Student: The target is a response regulatory domain-containing protein from Pedobacter: MAIGLFLYSFLMERIVIQETDPAVLEVLDISLTEAGFEVHATDHCAPDFLDIIAAKQPHLVVLDFKLSGKEAIEVCNQIKQRFPHLPIIAVSCNYNINQDYERHGFDDYIRKPFDLDLLVKILRKHIPKV

The starting minibinder is: MSEEEEDEEEEEEVKKIIKQWLRVLKRVVKRYKAKGASESAIEEFVENLAKQLKDMFKDYDLDDFIEKVYEKAMEQLLKQ

Structure prediction before any mutation:
């Protein structure tokens, strides 16, 4: 029933995850879905990312922190302006992300390469338990 | 522990992560096959993931290990 699916989605831990590589994104999508999350997976942030967040009402957002991180930092700032309490997790290859994430407004980070079970633990740390 | 023993322990932990991602890959491929994906589409997906894992783990010099594990997985997945 469509109403039943809507209520089920409301009760699930909802996330929006952005990753540009389609193979990595698919692995993340299936891993997080199997762990019990409702996942909205996307390979881009512009131009509709804030509208996606408004429509999906996720409990947190995962952003790919590319090379310099400039695009991810700009997107993070835009999200925080519109949704100031929404947790945002940075995913990065940069070894300095542990020192840099908080300064740029991210709530947490995970460094690539990562254990998929560790990813789940980090995400759940930031989702309120009800 | 000696420095050499510490490096071997870290490398084994990284290999465990690679094998974990391989287990998820197998489930993704089973979904693709159920939806009627071609063998060439499956091969491209697996090769792209192997390439990404080599990049993620470039500091560990594990390209040969990643290639070996993914070639064996490809052979098994295409036989299915």
């Amino acid at each position: 029933m469509a109403i039943g699916l809507f209520l089920y989605s409301f009760l699930m831990e909802r996330i929006v995850i952005q990753e540009t590589d389609p193979a990595v994104l698919e692995v993340l999508d299936i891993s997080l879905t199997e762990a019990g999350f409702e996942v909205h997976a996307t390979d881009h942030c512009a131009p509709d990312f804030l509208d996606i967040i408004a429509a999906k009402q996720p409990h947190l957002v995962v952003l790919d922190f590319k090379l310099s991180g400039k695009e991810a930092i700009e997107v993070c700032n835009q999200i925080k302006q519109r949704f100031p309490h929404l947790p945002i997790i940075a995913v990065s290859c940069n070894y300095n992300i542990n020192q840099d994430y908080e300064r740029h407004g991210f709530d947490d980070y995970i460094r690539k390469p990562f254990d998929l079970d560790l990813l789940v633990k980090i995400l759940r740390k930031h989702i309120p338990k009800v | 522990m000696s420095e050499e023993e510490e490096d071997e322990e870290e490398e084994e932990e990284v290999k465990k992560i690679i094998k974990q991602w391989l287990r998820v890959l197998k489930r993704v491929v089973k979904r693709y096959k159920a939806k009627g994906a071609s063998e060439s589409a499956i091969e491209e997906f697996v090769e792209n993931l192997a390439k990404q894992l080599k990049d993620m783990f470039k500091d560990y010099d594990l390209d040969d290990f990643i290639e070996k594990v993914y070639e064996k997985a490809m052979e098994q997945l295409l036989k299915q």

Where do they meet?

Tutor: The binder's first two helices cover the target's helix from Ala23 to Glu34 and its stretch from Lys112 to Asp117. The target offers a hydrophobic patch, including Val24, Val27, Ile30, Phe114 and Leu116, bordered by acidic Asp21, Glu26, Glu34, Asp115 and Asp117. All structures and binding outcomes here are computed, not measured. Each trial mutates the parent, the best binder so far.

Student: The first trial is Gln20Val/Trp21Gly/Arg31Met. Gln20 hydrogen-bonds to target Asp115, Asp117 and the Leu116 backbone. Trp21 lies against target Val24, Val27, Phe114 and Leu116, bonding to the Phe114 backbone, while Arg31 rests on target Ile30. Would ordering this give me a better binder?

Tutor: No, a far worse one is predicted, with no reliable placement on the target. Valine cannot make glutamine's side-chain bonds, and glycine probably leaves a cavity.

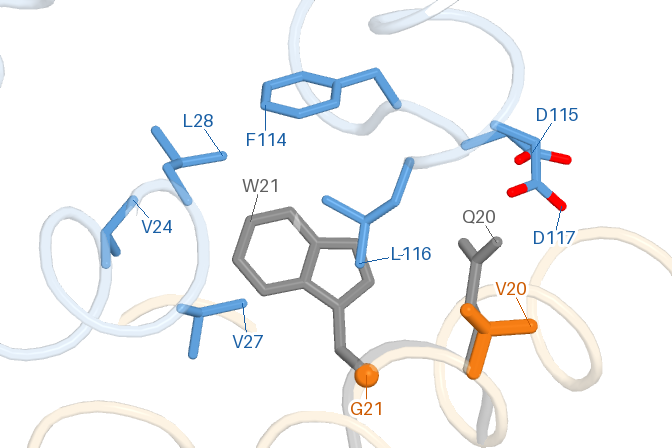
Gln20Val and Trp21Gly, laid onto the parent's pose near target Phe114 to Asp117, with old side chains gray, new ones orange and target residues blue. These views use one predicted model apiece and draw its polar contacts as dashes; the text goes by what most predictions agree on, which may be fewer bonds.

Student: In Glu3His/Val24Ala/Phe45Asn, Glu3 has no steady contact, binder Val24 touches target Val27 and Ile30, and Phe45 covers target Ala23 and Glu26. Does the variant hold on more tightly?

Tutor: Seemingly not; its predicted grip stays similar, so the parent stays. Ala24 and Asn45 only graze the target, while binder Tyr32 gains a hydrogen bond to target Glu26. Bulk at 24 and 45 appears dispensable.

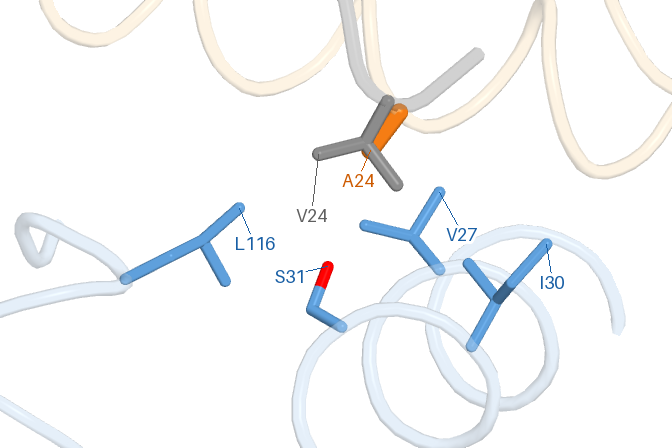
Val24Ala beside target Val27, Ile30, Ser31 and Leu116.

Student: Ile17Leu/Gln20Tyr/Phe45Leu changes Gln20 and Phe45 again, plus Ile17, which sits against target Phe114 and Asp115. Would it bind less well?

Tutor: Yes, far less well in the prediction, which finds no convincing pose. Tyrosine may not fit glutamine's bonding geometry, though the blame could be shared.

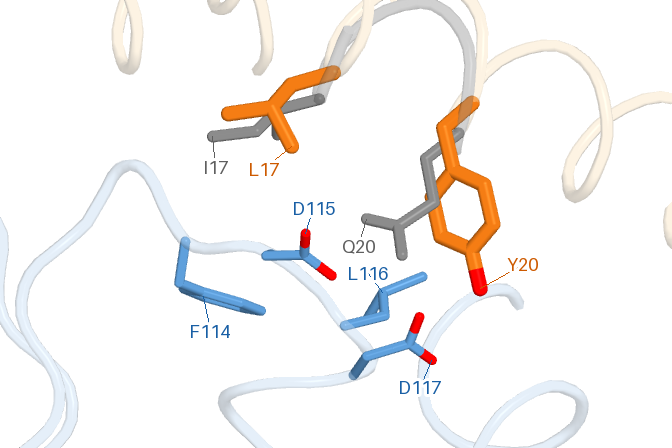
Gln20Tyr and Ile17Leu near target Phe114 to Asp117.

Student: Next is Gln20Asn/Val28His/Arg31Asn. Besides the Gln20 and Arg31 contacts, it involves Val28, which touches target Glu26 and Ile30. Is it predicted to be an improvement?

Tutor: No, a large step backward. His28 bonds to target Glu26, but Asn31 lets go of Ile30. Asn20 keeps the bond to the target's Leu116 backbone yet loses both aspartates, probably because it is too short.

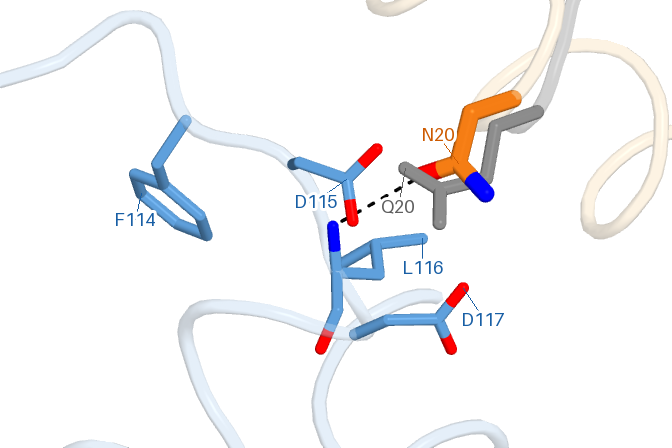
Gln20Asn near target Asp115, Leu116 and Asp117.

Student: Trp21Arg/Phe45Leu/Leu77Ala replaces the central tryptophan, the ring over target Ala23, and a third-helix leucine outside the interface. Does it compromise binding?

Tutor: Yes, severely, according to the prediction; no dependable pose emerges. A charged arginine is probably a poor match for the hydrophobic patch.

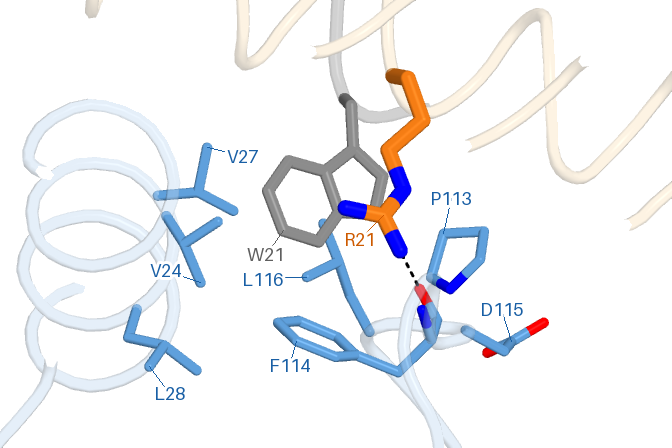
Trp21Arg near target Val24, Val27, Phe114 and Leu116.

Student: Would ordering just Glu3His/Phe45Leu, changing the noncontacting glutamate and that same ring, give me a better binder?

Tutor: Yes, a better one is predicted, and it becomes the parent. Leu45 keeps target Ala23 but leaves Glu26, which now bonds to binder Tyr32. That bond also appeared earlier without a gain, so the contacts do not fully explain this.

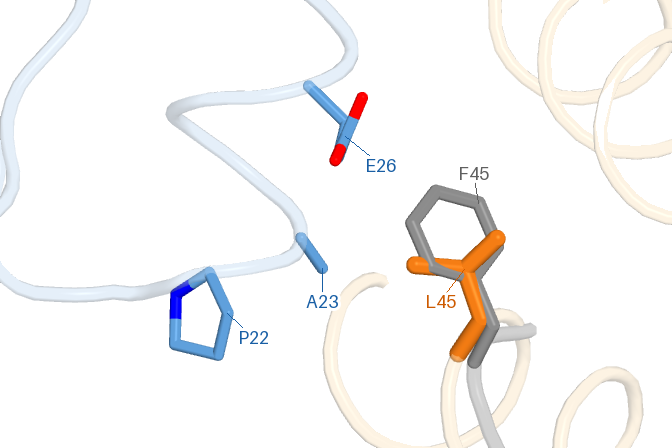
Phe45Leu beside target Pro22, Ala23 and Glu26.

Student: In Ile17Val/Leu25Glu/Lys58Asn, Ile17 touches target Phe114 and Asp115, binder Leu25 grazes target Val27, and Lys58 has no steady partner. Does it grip more tightly?

Tutor: Seemingly not; the modelled grip loosens. The shorter Val17 keeps target Asp115 but loses Phe114. Glu25 also puts charge near a hydrophobic surface, so either could contribute.

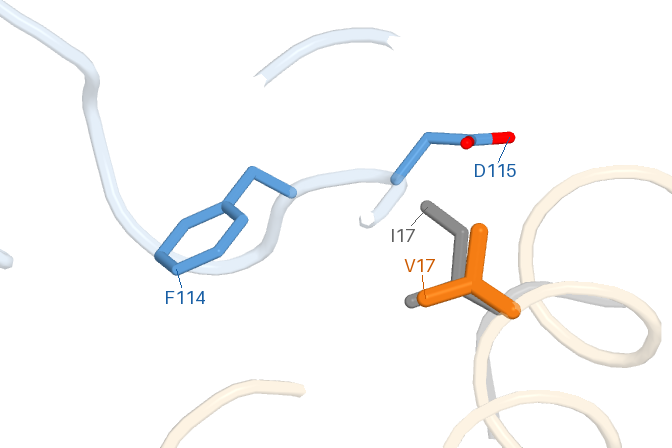
Ile17Val beside target Phe114 and Asp115.

Student: Arg31Lys/Tyr32Lys/Leu45Lys replaces the residues touching target Ile30, Glu26 and Ala23, respectively. Would it bind less well?

Tutor: Yes, much less well, as modelled. Lys32 and Lys45 form salt bridges with target Glu26, but Lys31 hardly reaches Ile30 and the Ala23 contact goes. Exposed salt bridges may not repay the lost packing.

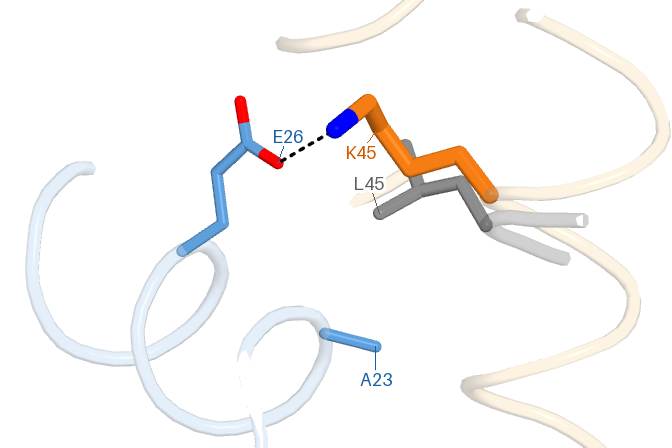
Leu45Lys beside target Ala23 and Glu26.

Student: In Glu43Ala/Leu49His/Leu77Val, only Leu49 contacts the target, at its Ala23, Val24 and Val27. Is this a predicted improvement?

Tutor: No, a step backward. His49 keeps only target Ala23, and binder Leu45 loses its contact there. Packing is surrendered with no new bond, though the distant mutations may matter too.

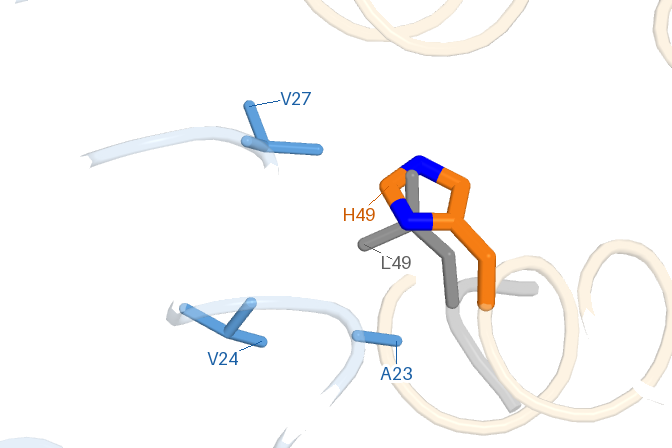
Leu49His beside target Ala23, Val24 and Val27.

Student: Leu49His/Gln52Ser/Asp55Lys changes that leucine again. Gln52 bonds to target Asp21 and touches target Val24, while Asp55 has no steady contact. Does this compromise binding?

Tutor: No, it is a predicted improvement and the new parent. His49 now bonds to target Glu26, Ser52 keeps the Asp21 bond, and binder Tyr60 reaches target Pro113. Lys55 only brushes Asp21, but swapping negative for positive may suit this acidic edge. Histidine's value may depend on its neighbors; no mutation earns the credit alone.

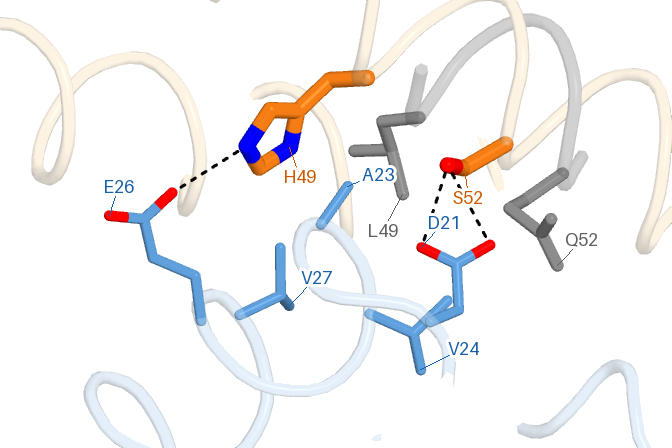
Leu49His and Gln52Ser near target Asp21, Ala23 and Glu26.

Student: Val24Lys/Ser52Thr/Phe57Leu alters the contacts with target Val27 and Ile30, with Asp21, and with Pro113, respectively. Would ordering it give me a better binder?

Tutor: No, the prediction is far worse, without a trustworthy pose. A long, charged lysine against the hydrophobic patch is a plausible cause.

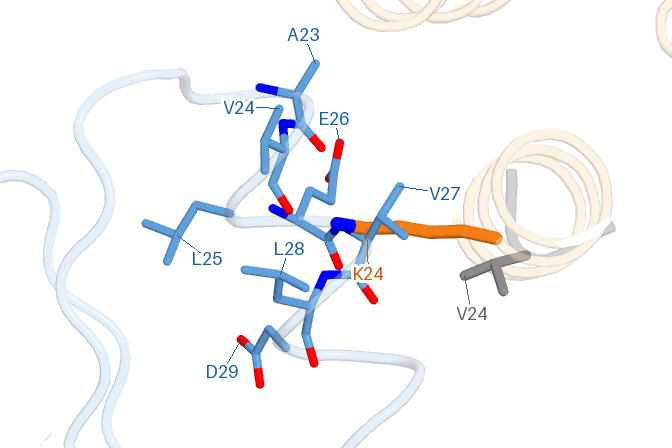
Val24Lys, laid onto the parent's pose, with target Ala23 to Asp29.

Student: In Lys16His/Leu45Asn/Tyr70Phe, Leu45 now just grazes target Glu26, and the others lack steady contacts. Does it hold on more tightly?

Tutor: Seemingly not; its predicted grip weakens. His16 bonds to target Asp115 and Asn45 to Glu26, but binder Trp21 loses its bond to the Phe114 backbone, and binder Tyr32 and Met56 lose some packing. Those losses may outweigh the additions.

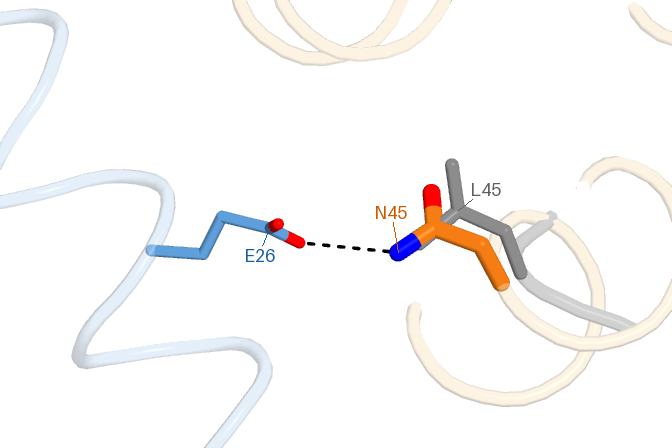
Leu45Asn beside target Glu26.

Student: Val24Leu/Val28Lys enlarges both binder valines beside target Ile30. Would it bind less well?

Tutor: Yes, far less well by prediction. Both keep their contacts, and Lys28 adds a salt bridge to target Glu26. But binder Arg31 leaves target Ile30, Arg27 loses packing on Glu34, and Tyr32 loses its hydrogen bond. The extra bulk may shift the helix.

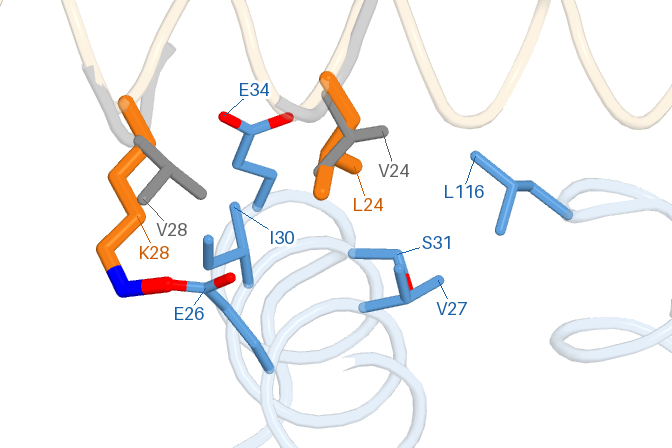
Val24Leu and Val28Lys near target Glu26, Val27, Ile30 and Glu34.

Student: Trp21Gly/Tyr32Arg/Phe57Leu removes the rings on the target's hydrophobic patch, Glu26 and Pro113. Is it predicted to improve on the parent?

Tutor: No, it is a large step backward, with no clear docking position. As in the other variants lacking Trp21, losing that anchor is a likely reason.

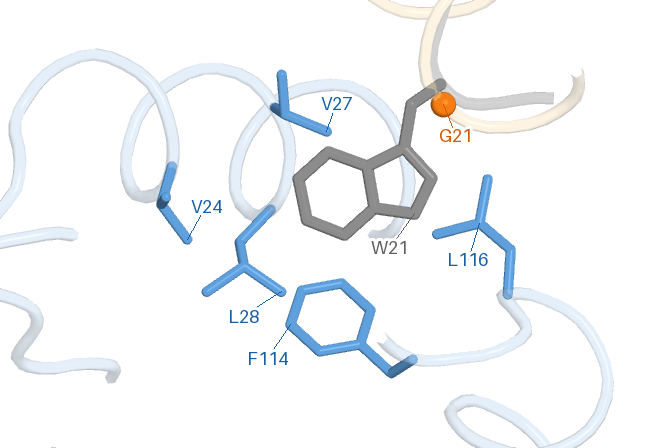
Trp21Gly near target Val24, Val27, Phe114 and Leu116.

Student: Gln20Ile/Arg27Glu/Arg31Gln changes the glutamine bonding to target Asp115 and Asp117, the arginine salt-bridged to Glu34, and the arginine on Ile30. Does it compromise binding?

Tutor: Yes, heavily, in the prediction. Ile20 merely rests on target Leu116, Gln31 scarcely meets Ile30, and Glu27 sits near target Glu34, probably turning attraction into repulsion.

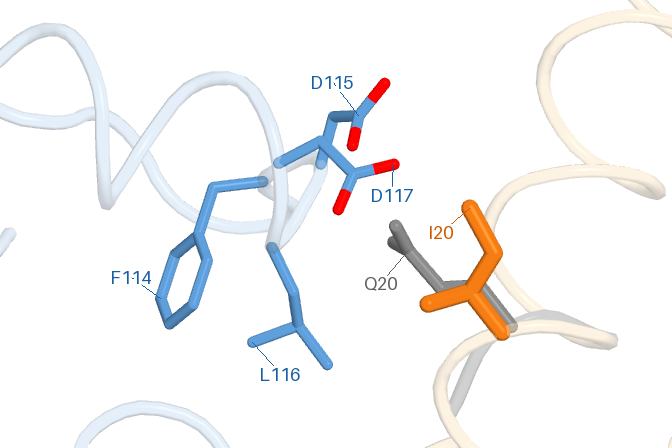
Gln20Ile near target Asp115, Leu116 and Asp117.

Student: Ile17Val/Gln20Val/Val24Glu revisits the residues facing target Phe114, the aspartate pair and Val27. Would ordering it give me a better binder?

Tutor: No, a much worse one is expected. Val17 loses target Phe114, Val20 makes no hydrogen bonds, and Glu24 trades Val27 and Ile30 for Leu116 and a bond to Ser31. Binder Arg23 gains a salt bridge to target Asp117, apparently insufficient compensation.

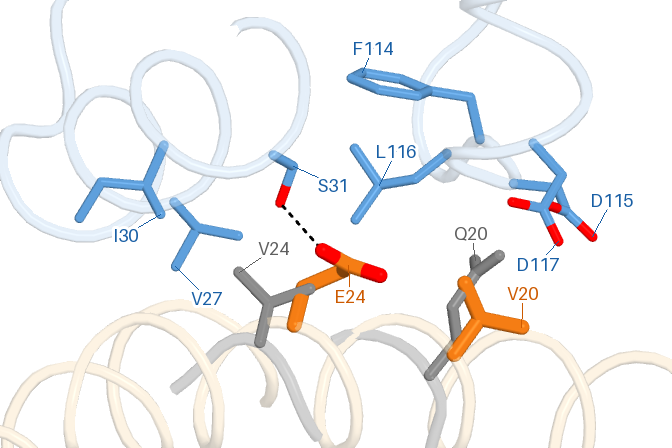
Val24Glu and Gln20Val near target Val27, Ser31, Leu116 and Asp117.

Student: In Val24Ala/Leu45Asn/Asp61Gly, binder Val24 touches target Val27 and Ile30, Leu45 grazes Glu26, and Asp61 lies in a loop without steady contacts. Does it grip more tightly?

Tutor: Seemingly yes, as modelled, making it the parent. Ala24 still meets target Val27, and Asn45 bonds to Glu26, this time with Trp21's bond intact. Gly61 might relax the loop. Ala24 and Asn45 brought no gain in an earlier combination, so context probably matters.

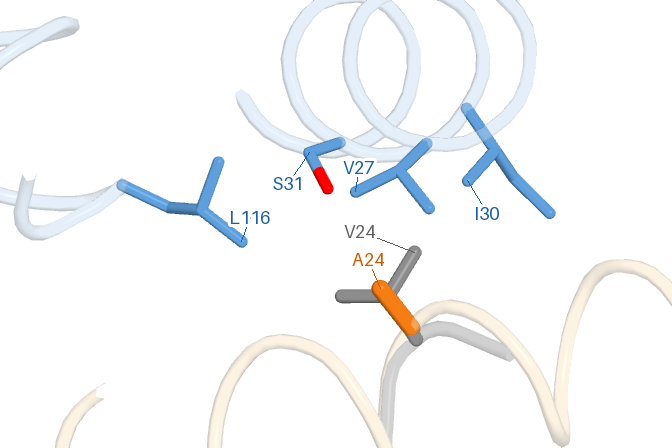
Val24Ala near target Val27, Ile30, Ser31 and Leu116.

Student: Glu5Pro/Glu8Pro/Tyr32Trp changes two noncontacting first-helix residues and the tyrosine that lies against and bonds to target Glu26. Would it bind less well?

Tutor: Yes, less well, by prediction. Trp32 keeps the bond but not the packing, binder Asn45 loses its Glu26 bond, and Ile17 loses target Phe114. The larger ring may disturb its neighbors, and prolines may destabilize the helix.

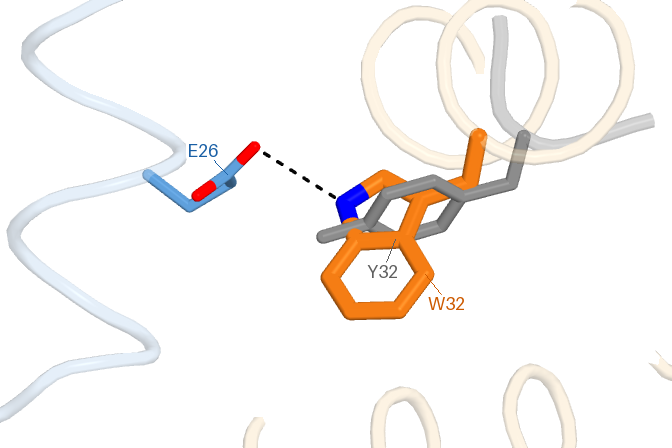
Tyr32Trp beside target Glu26.

Student: Which design comes out best?

Tutor: The one carrying Glu3His/Val24Ala/Phe45Asn/Leu49His/Gln52Ser/Asp55Lys/Asp61Gly, predicted to bind far better than the start, with a confidently modelled interface: MSHEEEDEEEEEEVKKIIKQWLRALKRVVKRYKAKGASESAIEENVENHAKSLKKMFKDYGLDDFIEKVYEKAMEQLLKQ

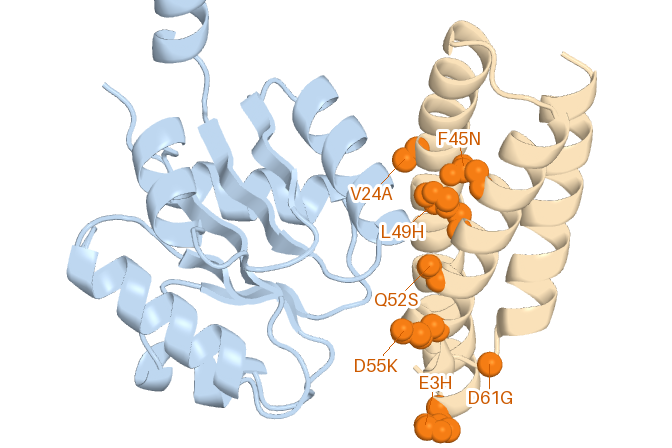
The final complex, with the target pale blue, the binder pale orange and side chains differing from the start as orange spheres.

Student: So what does this target want?

Tutor: The predictions favor binder Trp21 on the hydrophobic patch, Gln20 bonding to the target's Asp115 to Asp117 stretch, and Ile17 reaching Phe114. Further along that helix, they favor small nonpolar residues at 24 and 28, Arg27 opposite target Glu34, and Arg31 on Ile30.

At the acidic edge, they favor hydrogen-bond donors: binder Tyr32, Asn45 and His49 around target Glu26, and Ser52 at Asp21. Binder Met56, Phe57 and Tyr60 cover target Pro113.

They disfavor replacing binder Gln20 or Trp21, putting charge at 24, facing target Glu34 with an acid, and adding lysine salt bridges at the expense of packing. Since mutations always came in groups, these preferences remain inferences.